The binder covered a surface of ferrous iron transport protein A, from Lachnospiraceae, that joined a protruding loop, a hydrophobic patch and a cluster of charges. The binder was an antibody Fv, numbered here sequentially along each chain. All structures were computed, and every change in binding reflects a model's assessment of the predicted interface, not a measurement.

Target sequence: MDMTIPLSKTKEGSKSTVIKLCSKGVMRRRFQDIGITEGTRIECIKKSPLGDPCAYLIGGTLIAIRNDDAKDIIVKIGR

Starting heavy and light chains: VH: DVKLVESGGGLVKLGGSLKLSCAASGFTFSSYYMSWVRQTPEKRLELVAVINKDGSKTYYPDTVKGRFTISRDNAQNTLYLQMSSLKSEDTALYYCARGQKRGHLVAEYWGQGTTLTVSS VL: DVVMTQTPLSLPVSLGDQASISCRSSQSLFQILQGNLLHWYLQKPGQSPKLLIYKVSNRASGVPDRFSGSGSGTDFTLKISRVEAEDLGVYFCSQTTHLPPTFGGGTKLEIK

In silico complex, binder last:
């Protein structure tokens, strides 16, 4: 029914909603400080030519996130 | 110990071709991004090419795009740079470099370099 | 391309002096979450470059604590608190925030 994947696996142009933040420690706090929590909407804007990092639109701000960090943000694809 | 050894440099005429090799040892080669960085006779450093872990993604600055091809053989722990349509400004010492684990473009280890000289 | 400008081009010192090298970028190197992706390399005479400092202030393995880095945005500094003979060579800054990654033109640290 609902498809949940790591944010790092989303495609350019896809829109998603955060289901779970699996990050720990300092990175978890940093994500929360920039507004990544359950229910946050995230759009994958651009992937680097080398495939890492990727740029995401979060709360109106364009933010580059490495795949190793974005994998800990679990999202649901779609509206 | 991490070890990177470049080879294949030499003297080549304008418009010619040459393939460089870099033998890697002392680390899990397939776990790292690899780069070629050159140092000109004026001692300026320039990135030439980057390749990701499995070789599926590459990056080239415009100065060499279309003329140079980076590749890797993870079974043989070897990095390559195929160069063609060589110009005088390609004369340089070419280094093989290994990226940091979480900073792929940060050249953490460098080889000793192999020299390309392009002559008329 | 992001232009990296180092000053001075040549820095003559006496052993034991403090040395300071400036690196300025034509665009901000700051990224949210990642910080400033500004790095320093040392190329000793007759050797290949060696990573000295990454992400402004993190010393690479084996680098003595007399080396320190600071700065943000477009303005960065490398300091050597007490210059030793093995510190002589050419220092390069480098940015990896923007593609292509680019290097500064180098600062030669040499004895007066």

At the start, heavy Y33, V50, K57 and Y59 gathered around L50 in the target's loop, beside light L99 on P49 and heavy H104 on D52. Light L33 lay in the patch formed by target R30, F31, I34, I63 and I65. Heavy R102 paired with target D68 and D69, next to R66. Each candidate was built from the incumbent, the best design so far, and compared with it.

## Candidate 1

With light Q to I at position 34, K to Q at 55 and H to F at 98, predicted binding improved. Light Q34 had hydrogen-bonded to target R66; isoleucine gave up that bond but packed against P53 and A64 as well as R66. Light Q55 supplied a new hydrogen bond to R66, while F98 made no lasting contact. Wider nonpolar packing plausibly helped, though no edit was tested alone. All three were carried forward.

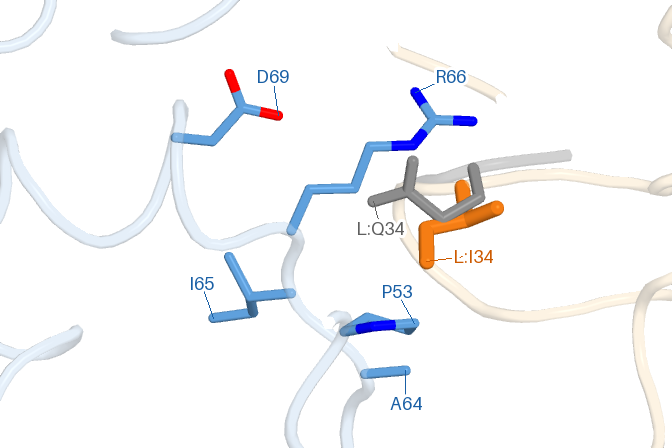
Light Q to I at position 34, with the old side chain gray, the new one orange, and target residues including P53, A64 and R66 blue. Here and below, any dashes link polar atoms that lie close in one sampled model; the text follows the consensus of the predictions, so the two can differ.

## Candidate 2

After heavy K to Y at position 57 and light Q to L at 31, predicted affinity decreased. The tyrosine touched target G51 in addition to L50, but light L31 lost a faint contact with A64. Elsewhere, heavy Y33 stopped packing on target L50 and light I34 on P53, suggesting that the new contact came at the expense of established ones.

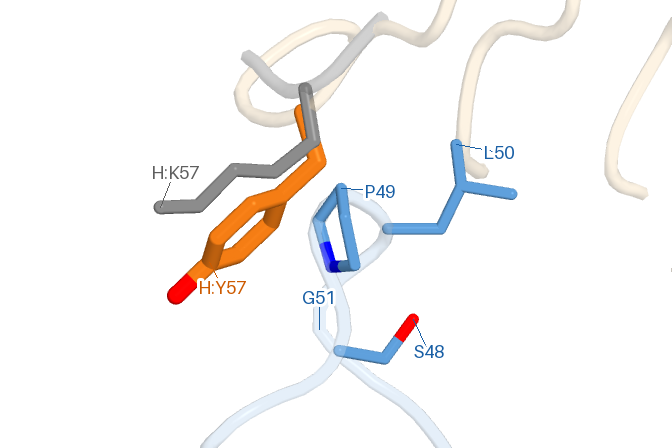
Heavy K to Y at position 57, beside target P49, L50 and G51.

## Candidate 3

Carrying heavy N to F at position 52, with light I to Q at 34 and Q to E at 55, this candidate fell far below the incumbent in modelled binding. No reliable complex emerged. The edits removed the isoleucine that covered target P53 and A64, charged a hydrogen-bond partner of R66, and put a ring at the edge of L50. Their separate effects could not be read.

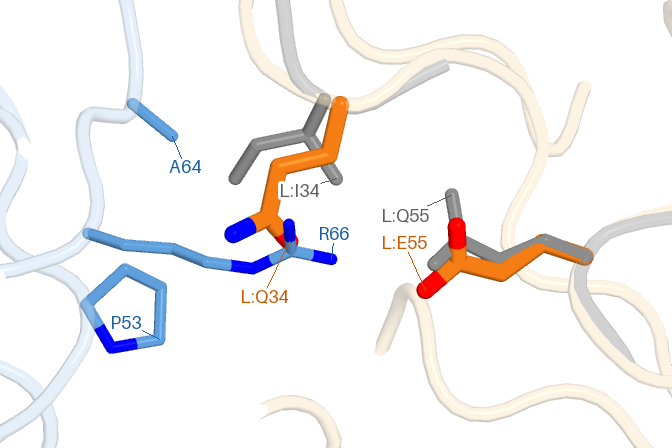
Light I to Q at position 34 and Q to E at 55, overlaid on the earlier pose near target P53, A64 and R66.

## Candidate 4

For heavy T to W at position 58 and light L to E at 33, the computed verdict was a severely impaired binder, with no dependable pose. Heavy T58 had only grazed the target's loop, whereas light L33 had filled the hydrophobic patch. Burying a carboxylate against target F31 and I63 would be costly, making the glutamate the likelier cause.

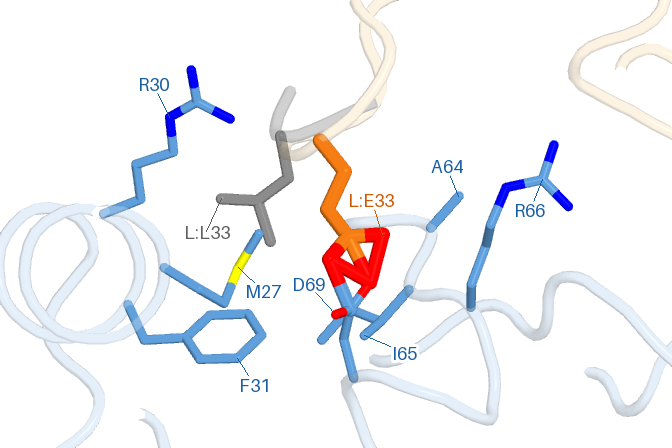
Light L to E at position 33, near target M27, R30, F31 and I65.

## Candidate 5

Heavy R to K at position 102, with light I to V at 34 and L to R at 37, was predicted to be strongly unfavorable. Lysine kept the positive charge but lost the salt bridges to target D68 and D69, perhaps for want of arginine's reach and forked tip. Valine merely brushed A64, and light R37 brought a like charge close to target R66.

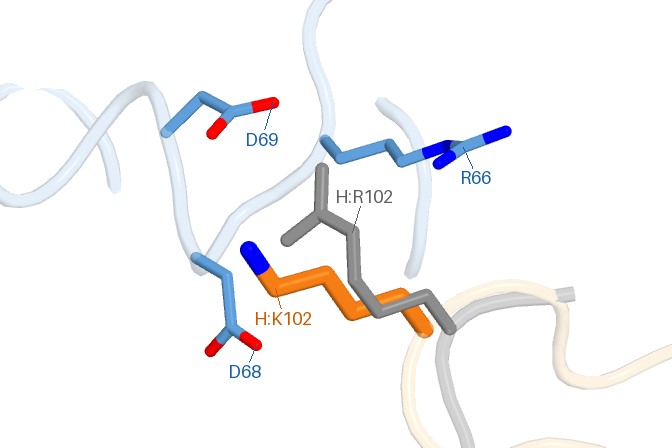
Heavy R to K at position 102, facing target R66, D68 and D69.

## Candidate 6

As a result of heavy V to S at position 50, heavy G to S at 103 and light L to I at 33, predicted affinity was gained. Isoleucine stayed in the hydrophobic patch, trading target I65 for M27, so its branching may have suited the helical side. Heavy S50 still packed on target L50, heavy S103 grazed R66, and heavy K57 now reached G51. The three edits entered the incumbent together, their individual shares unknown.

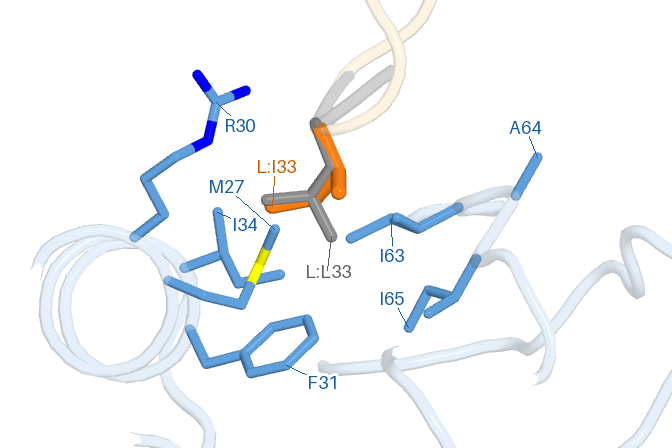
Light L to I at position 33, among target M27, R30, F31, I34 and I63.

## Candidate 7

With heavy K to M at position 57, R to K at 102 and L to V at 105, modelled binding deteriorated sharply, and the binder could not be placed with confidence. Heavy K57 and L105 had both packed on target L50, while R102 had bridged to D68 and D69. Two parts of the interface were probably disturbed at once.

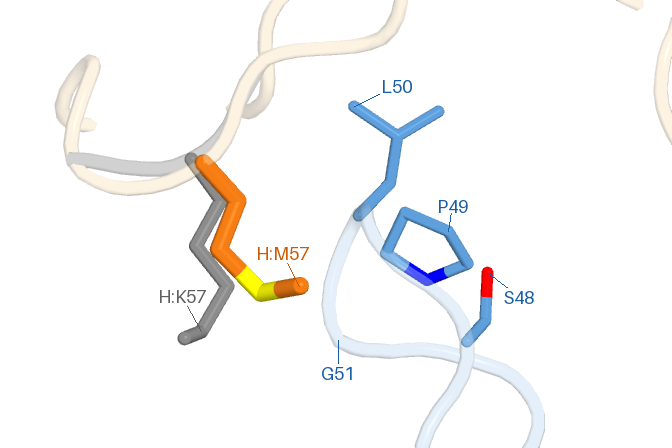
Heavy K to M at position 57, overlaid on the earlier pose beside target L50 and G51.

## Candidate 8

Following heavy Y to R at position 59 and light I to V at 33, expected affinity dropped steeply, leaving no trustworthy pose. The tyrosine ring had rested against target P49 and L50, a role that a flexible, charged arginine might fill poorly. Valine, one carbon smaller than isoleucine, may also have underfilled the hydrophobic patch.

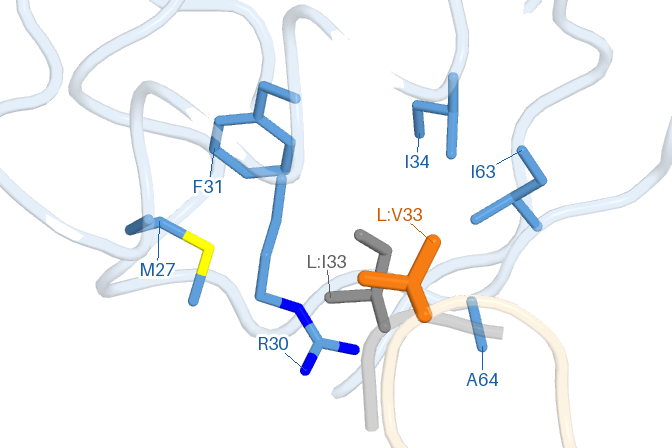
Light I to V at position 33, overlaid on the earlier pose near target M27, F31 and I63.

## Candidate 9

The candidate bearing heavy N to R at position 52, T to A at 58 and R to S at 102 greatly underperformed the incumbent in predicted binding. Its placement was uncertain. Heavy N52 and T58 had been peripheral to the target's loop, so suspicion fell mainly on serine, which could not replace the salt bridges to D68 and D69.

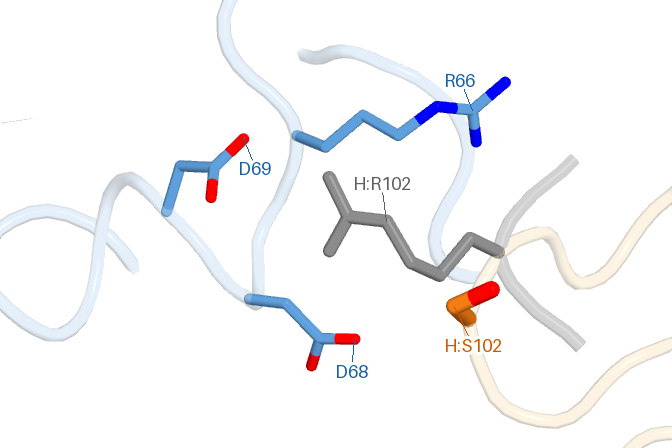
Heavy R to S at position 102, opposite target R66, D68 and D69.

## Candidate 10

Heavy S to V at position 50, heavy R to S at 102 and light I to L at 33 yielded a much poorer binder in the model. The valine and leucine restored starting residues and their familiar packing, but heavy S102 made no persistent contact. Heavy Y33 also lost its hydrogen bond to the backbone of target L50, and heavy K57 left G51. Losing the arginine's salt bridges probably added to any cost of the reversions.

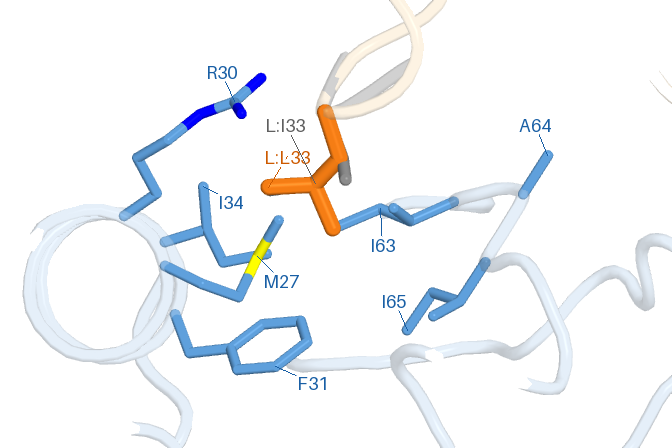
Light I to L at position 33, among target R30, F31, I34, I63 and I65.

## Candidate 11

For heavy Y to R at position 33 and light L to P at 99, the prediction was very unfavorable, and no convincing complex formed. Tyrosine had both packed on target L50 and hydrogen-bonded to its backbone, while leucine had covered P49. Both edits probably loosened the hold on this loop, and proline may also have reshaped light CDR3.

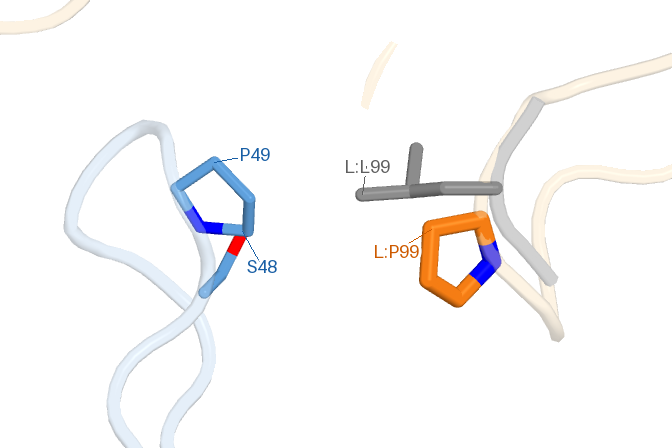
Light L to P at position 99, overlaid on the earlier pose beside target S48 and P49.

## Candidate 12

Through heavy S to W at position 50, heavy I to Y at 51 and light I to E at 34, much of the predicted affinity was lost, along with any well-defined pose. Heavy I51 had scarcely met the target, but tryptophan may have crowded L50 where serine had fitted. Glutamate, though near target R66, was probably a poor match for nonpolar P53 and A64.

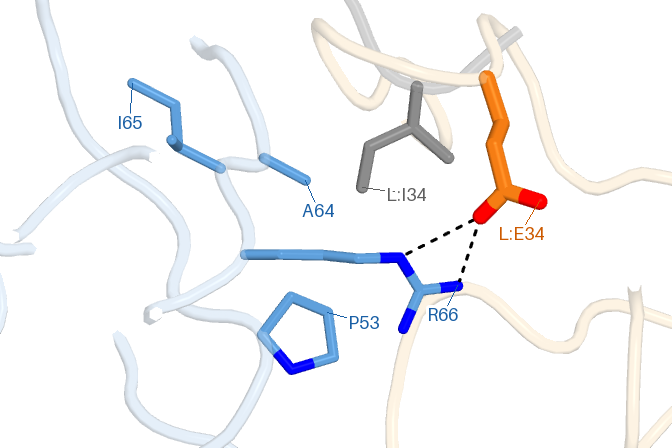
Light I to E at position 34, near target P53, A64 and R66.

## Candidate 13

With heavy K to R at position 57 and light L to D at 37, computed binding improved. Arginine kept the lysine's contacts with target L50 and G51. Light L37 had only skimmed target R66, whereas aspartate formed a salt bridge with it, and heavy S103 now hydrogen-bonded to it too. These gains apparently outweighed the loss of heavy R102's backbone bond to R66 and light I32's packing on I63. Both edits were kept.

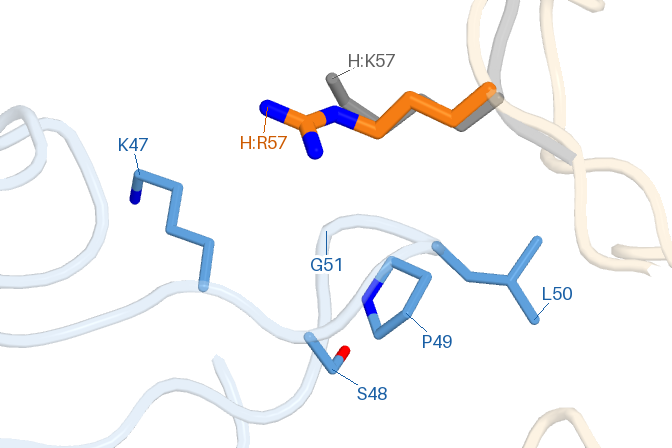
Heavy K to R at position 57, beside target P49, L50 and G51.

## Candidate 14

When light I was changed to L at both positions 33 and 34, predicted affinity fell. Light L33 exchanged target M27 for I65 and made a backbone hydrogen bond to R30, while light L34 kept R66 but left P53 and A64. Heavy R102 regained its backbone bond to R66, but light D37 lost its salt bridge. Since these residues are isomers, shape seemed to matter beyond hydrophobicity.

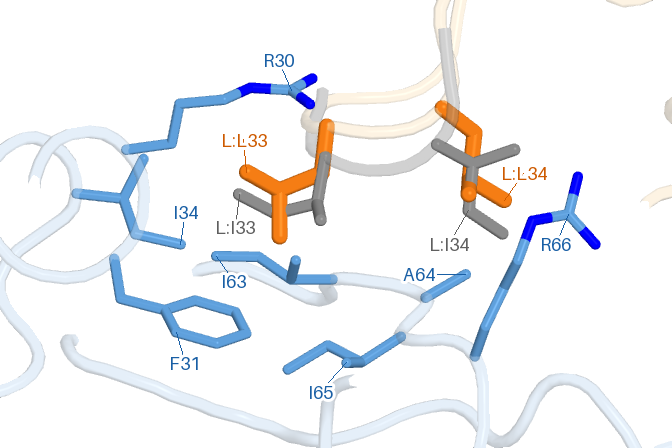
Light I to L at positions 33 and 34, near target F31, I63, A64 and R66.

## Candidate 15

With heavy R to W at position 57 and light I to Y at 33, the candidate trailed the incumbent widely in modelled binding and had no credible pose. The old side chains had fitted against the target's loop and hydrophobic patch, respectively. Either aromatic replacement may have been too bulky for its site.

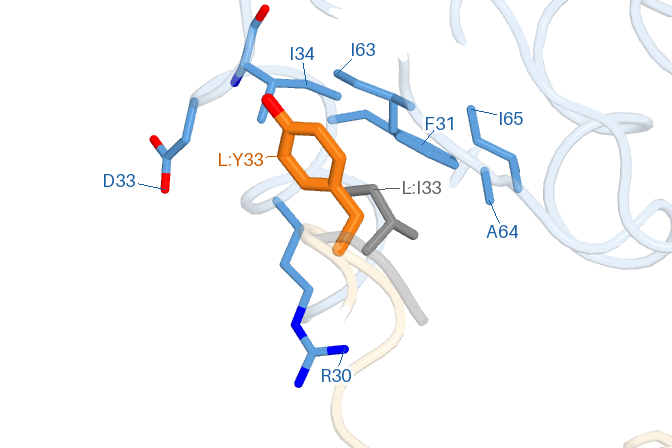
Light I to Y at position 33, overlaid on the earlier pose near target R30, F31, I34 and I63.

## Candidate 16

The predicted result of heavy R to P at position 102, H to S at 104 and L to E at 105 was a greatly weakened binder. Proline lost the salt bridges to target D68 and D69, serine lost the hydrogen bond and packing at D52, and glutamate set a charge against L50. Heavy R57 gained target P49, but heavy Y59 left L50 and heavy S103 released R66. Heavy CDR3 had thus given up its polar anchors.

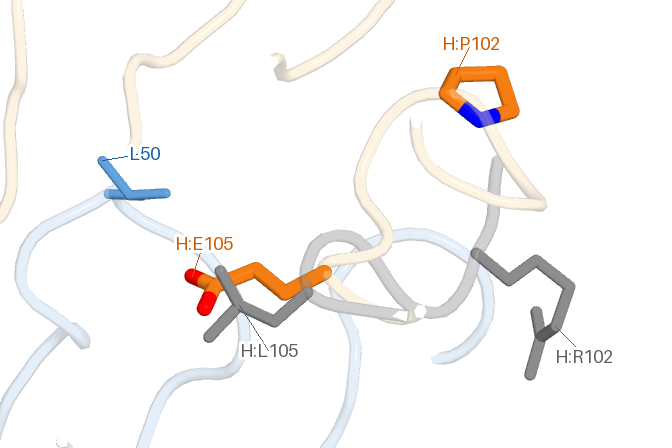
Heavy R to P at position 102 and L to E at 105, with target L50 and the old binder overlaid on the new pose.

## Candidate 17

Heavy T to A at position 58, heavy R to G at 102 and light I to T at 34 were together judged unfavorable for predicted binding. Alanine grazed the target's loop as before. Glycine formed no salt bridges, light T34 packed only on target R66, and heavy S103 lost its hydrogen bond, although light I32 gained target I34. The contacts did not explain why this decline was milder than in other candidates lacking heavy R102.

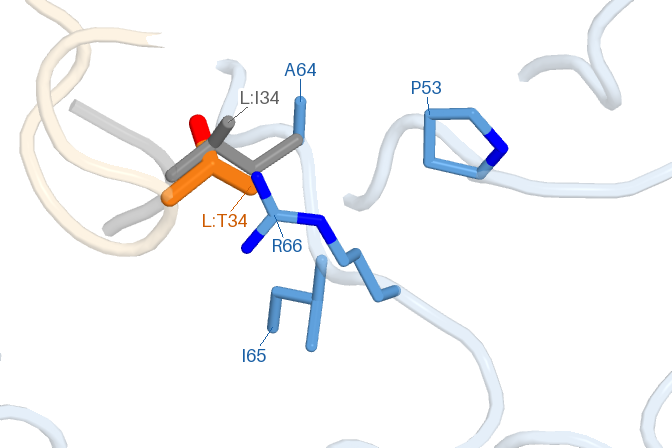
Light I to T at position 34, near target P53, A64 and R66.

## Candidate 18

With heavy R to K at position 57 and light I to D at 34, a large amount of predicted affinity was lost. Lysine kept target L50 but not G51. Aspartate gained a salt bridge to target R66, yet abandoned P53 and A64 and lay near the like charge of D69. Because lysine had served in earlier incumbents, the aspartate was the stronger suspect.

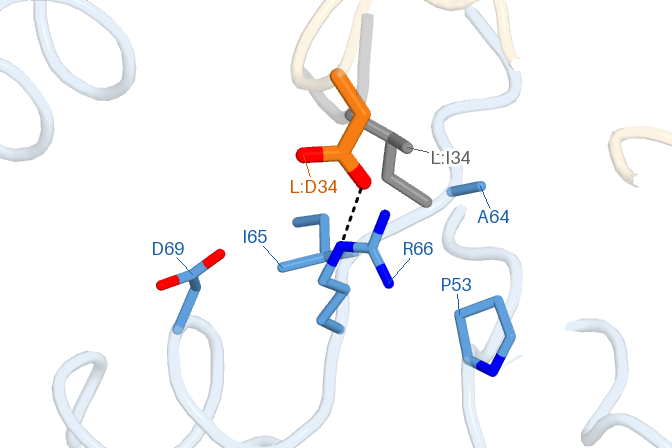
Light I to D at position 34, near target P53, A64, R66 and D69.

## The final design

Candidate 13 was the best overall, with a confidently modelled interface and far better predicted binding than the start. It carried heavy S50, R57 and S103, and light I33, I34, D37, Q55 and F98, although the last two were not among its final contacts.

Final heavy and light chains: VH: DVKLVESGGGLVKLGGSLKLSCAASGFTFSSYYMSWVRQTPEKRLELVASINKDGSRTYYPDTVKGRFTISRDNAQNTLYLQMSSLKSEDTALYYCARGQKRSHLVAEYWGQGTTLTVSS VL: DVVMTQTPLSLPVSLGDQASISCRSSQSLFQIIIGNDLHWYLQKPGQSPKLLIYQVSNRASGVPDRFSGSGSGTDFTLKISRVEAEDLGVYFCSQTTFLPPTFGGGTKLEIK

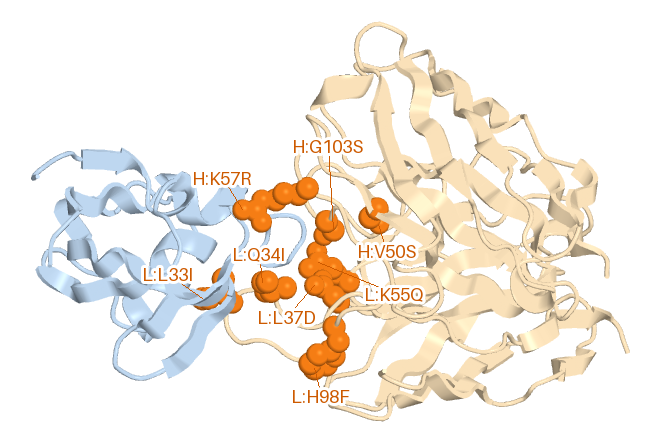
The whole final complex, with the target pale blue, the binder pale orange and side chains that differ from the start as orange spheres.

## What the target favored

The predictions favored enclosing target P49 and L50 with tyrosines at heavy 33 and 59, leucines at heavy 105 and light 99, a small residue at heavy 50 and a long basic one at heavy 57. Heavy H104 held neighboring D52. Isoleucine was preferred at light 33, against target M27, R30, F31, I34 and I63, and at light 34, across P53, A64 and R66.

Among the charges, the predictions favored arginine at heavy 102 for target D68 and D69, and aspartate at light 37 with serine at heavy 103 for R66. Placement appeared decisive, since an acid reaching R66 accompanied a gain from light 37 but a large loss from light 34.

Although edits were always tested in groups, the predictions argued against replacing heavy R102, putting acids at light 33 or 34, adding positive charge at light 37, or introducing bulky aromatics at heavy 50, heavy 57 or light 33.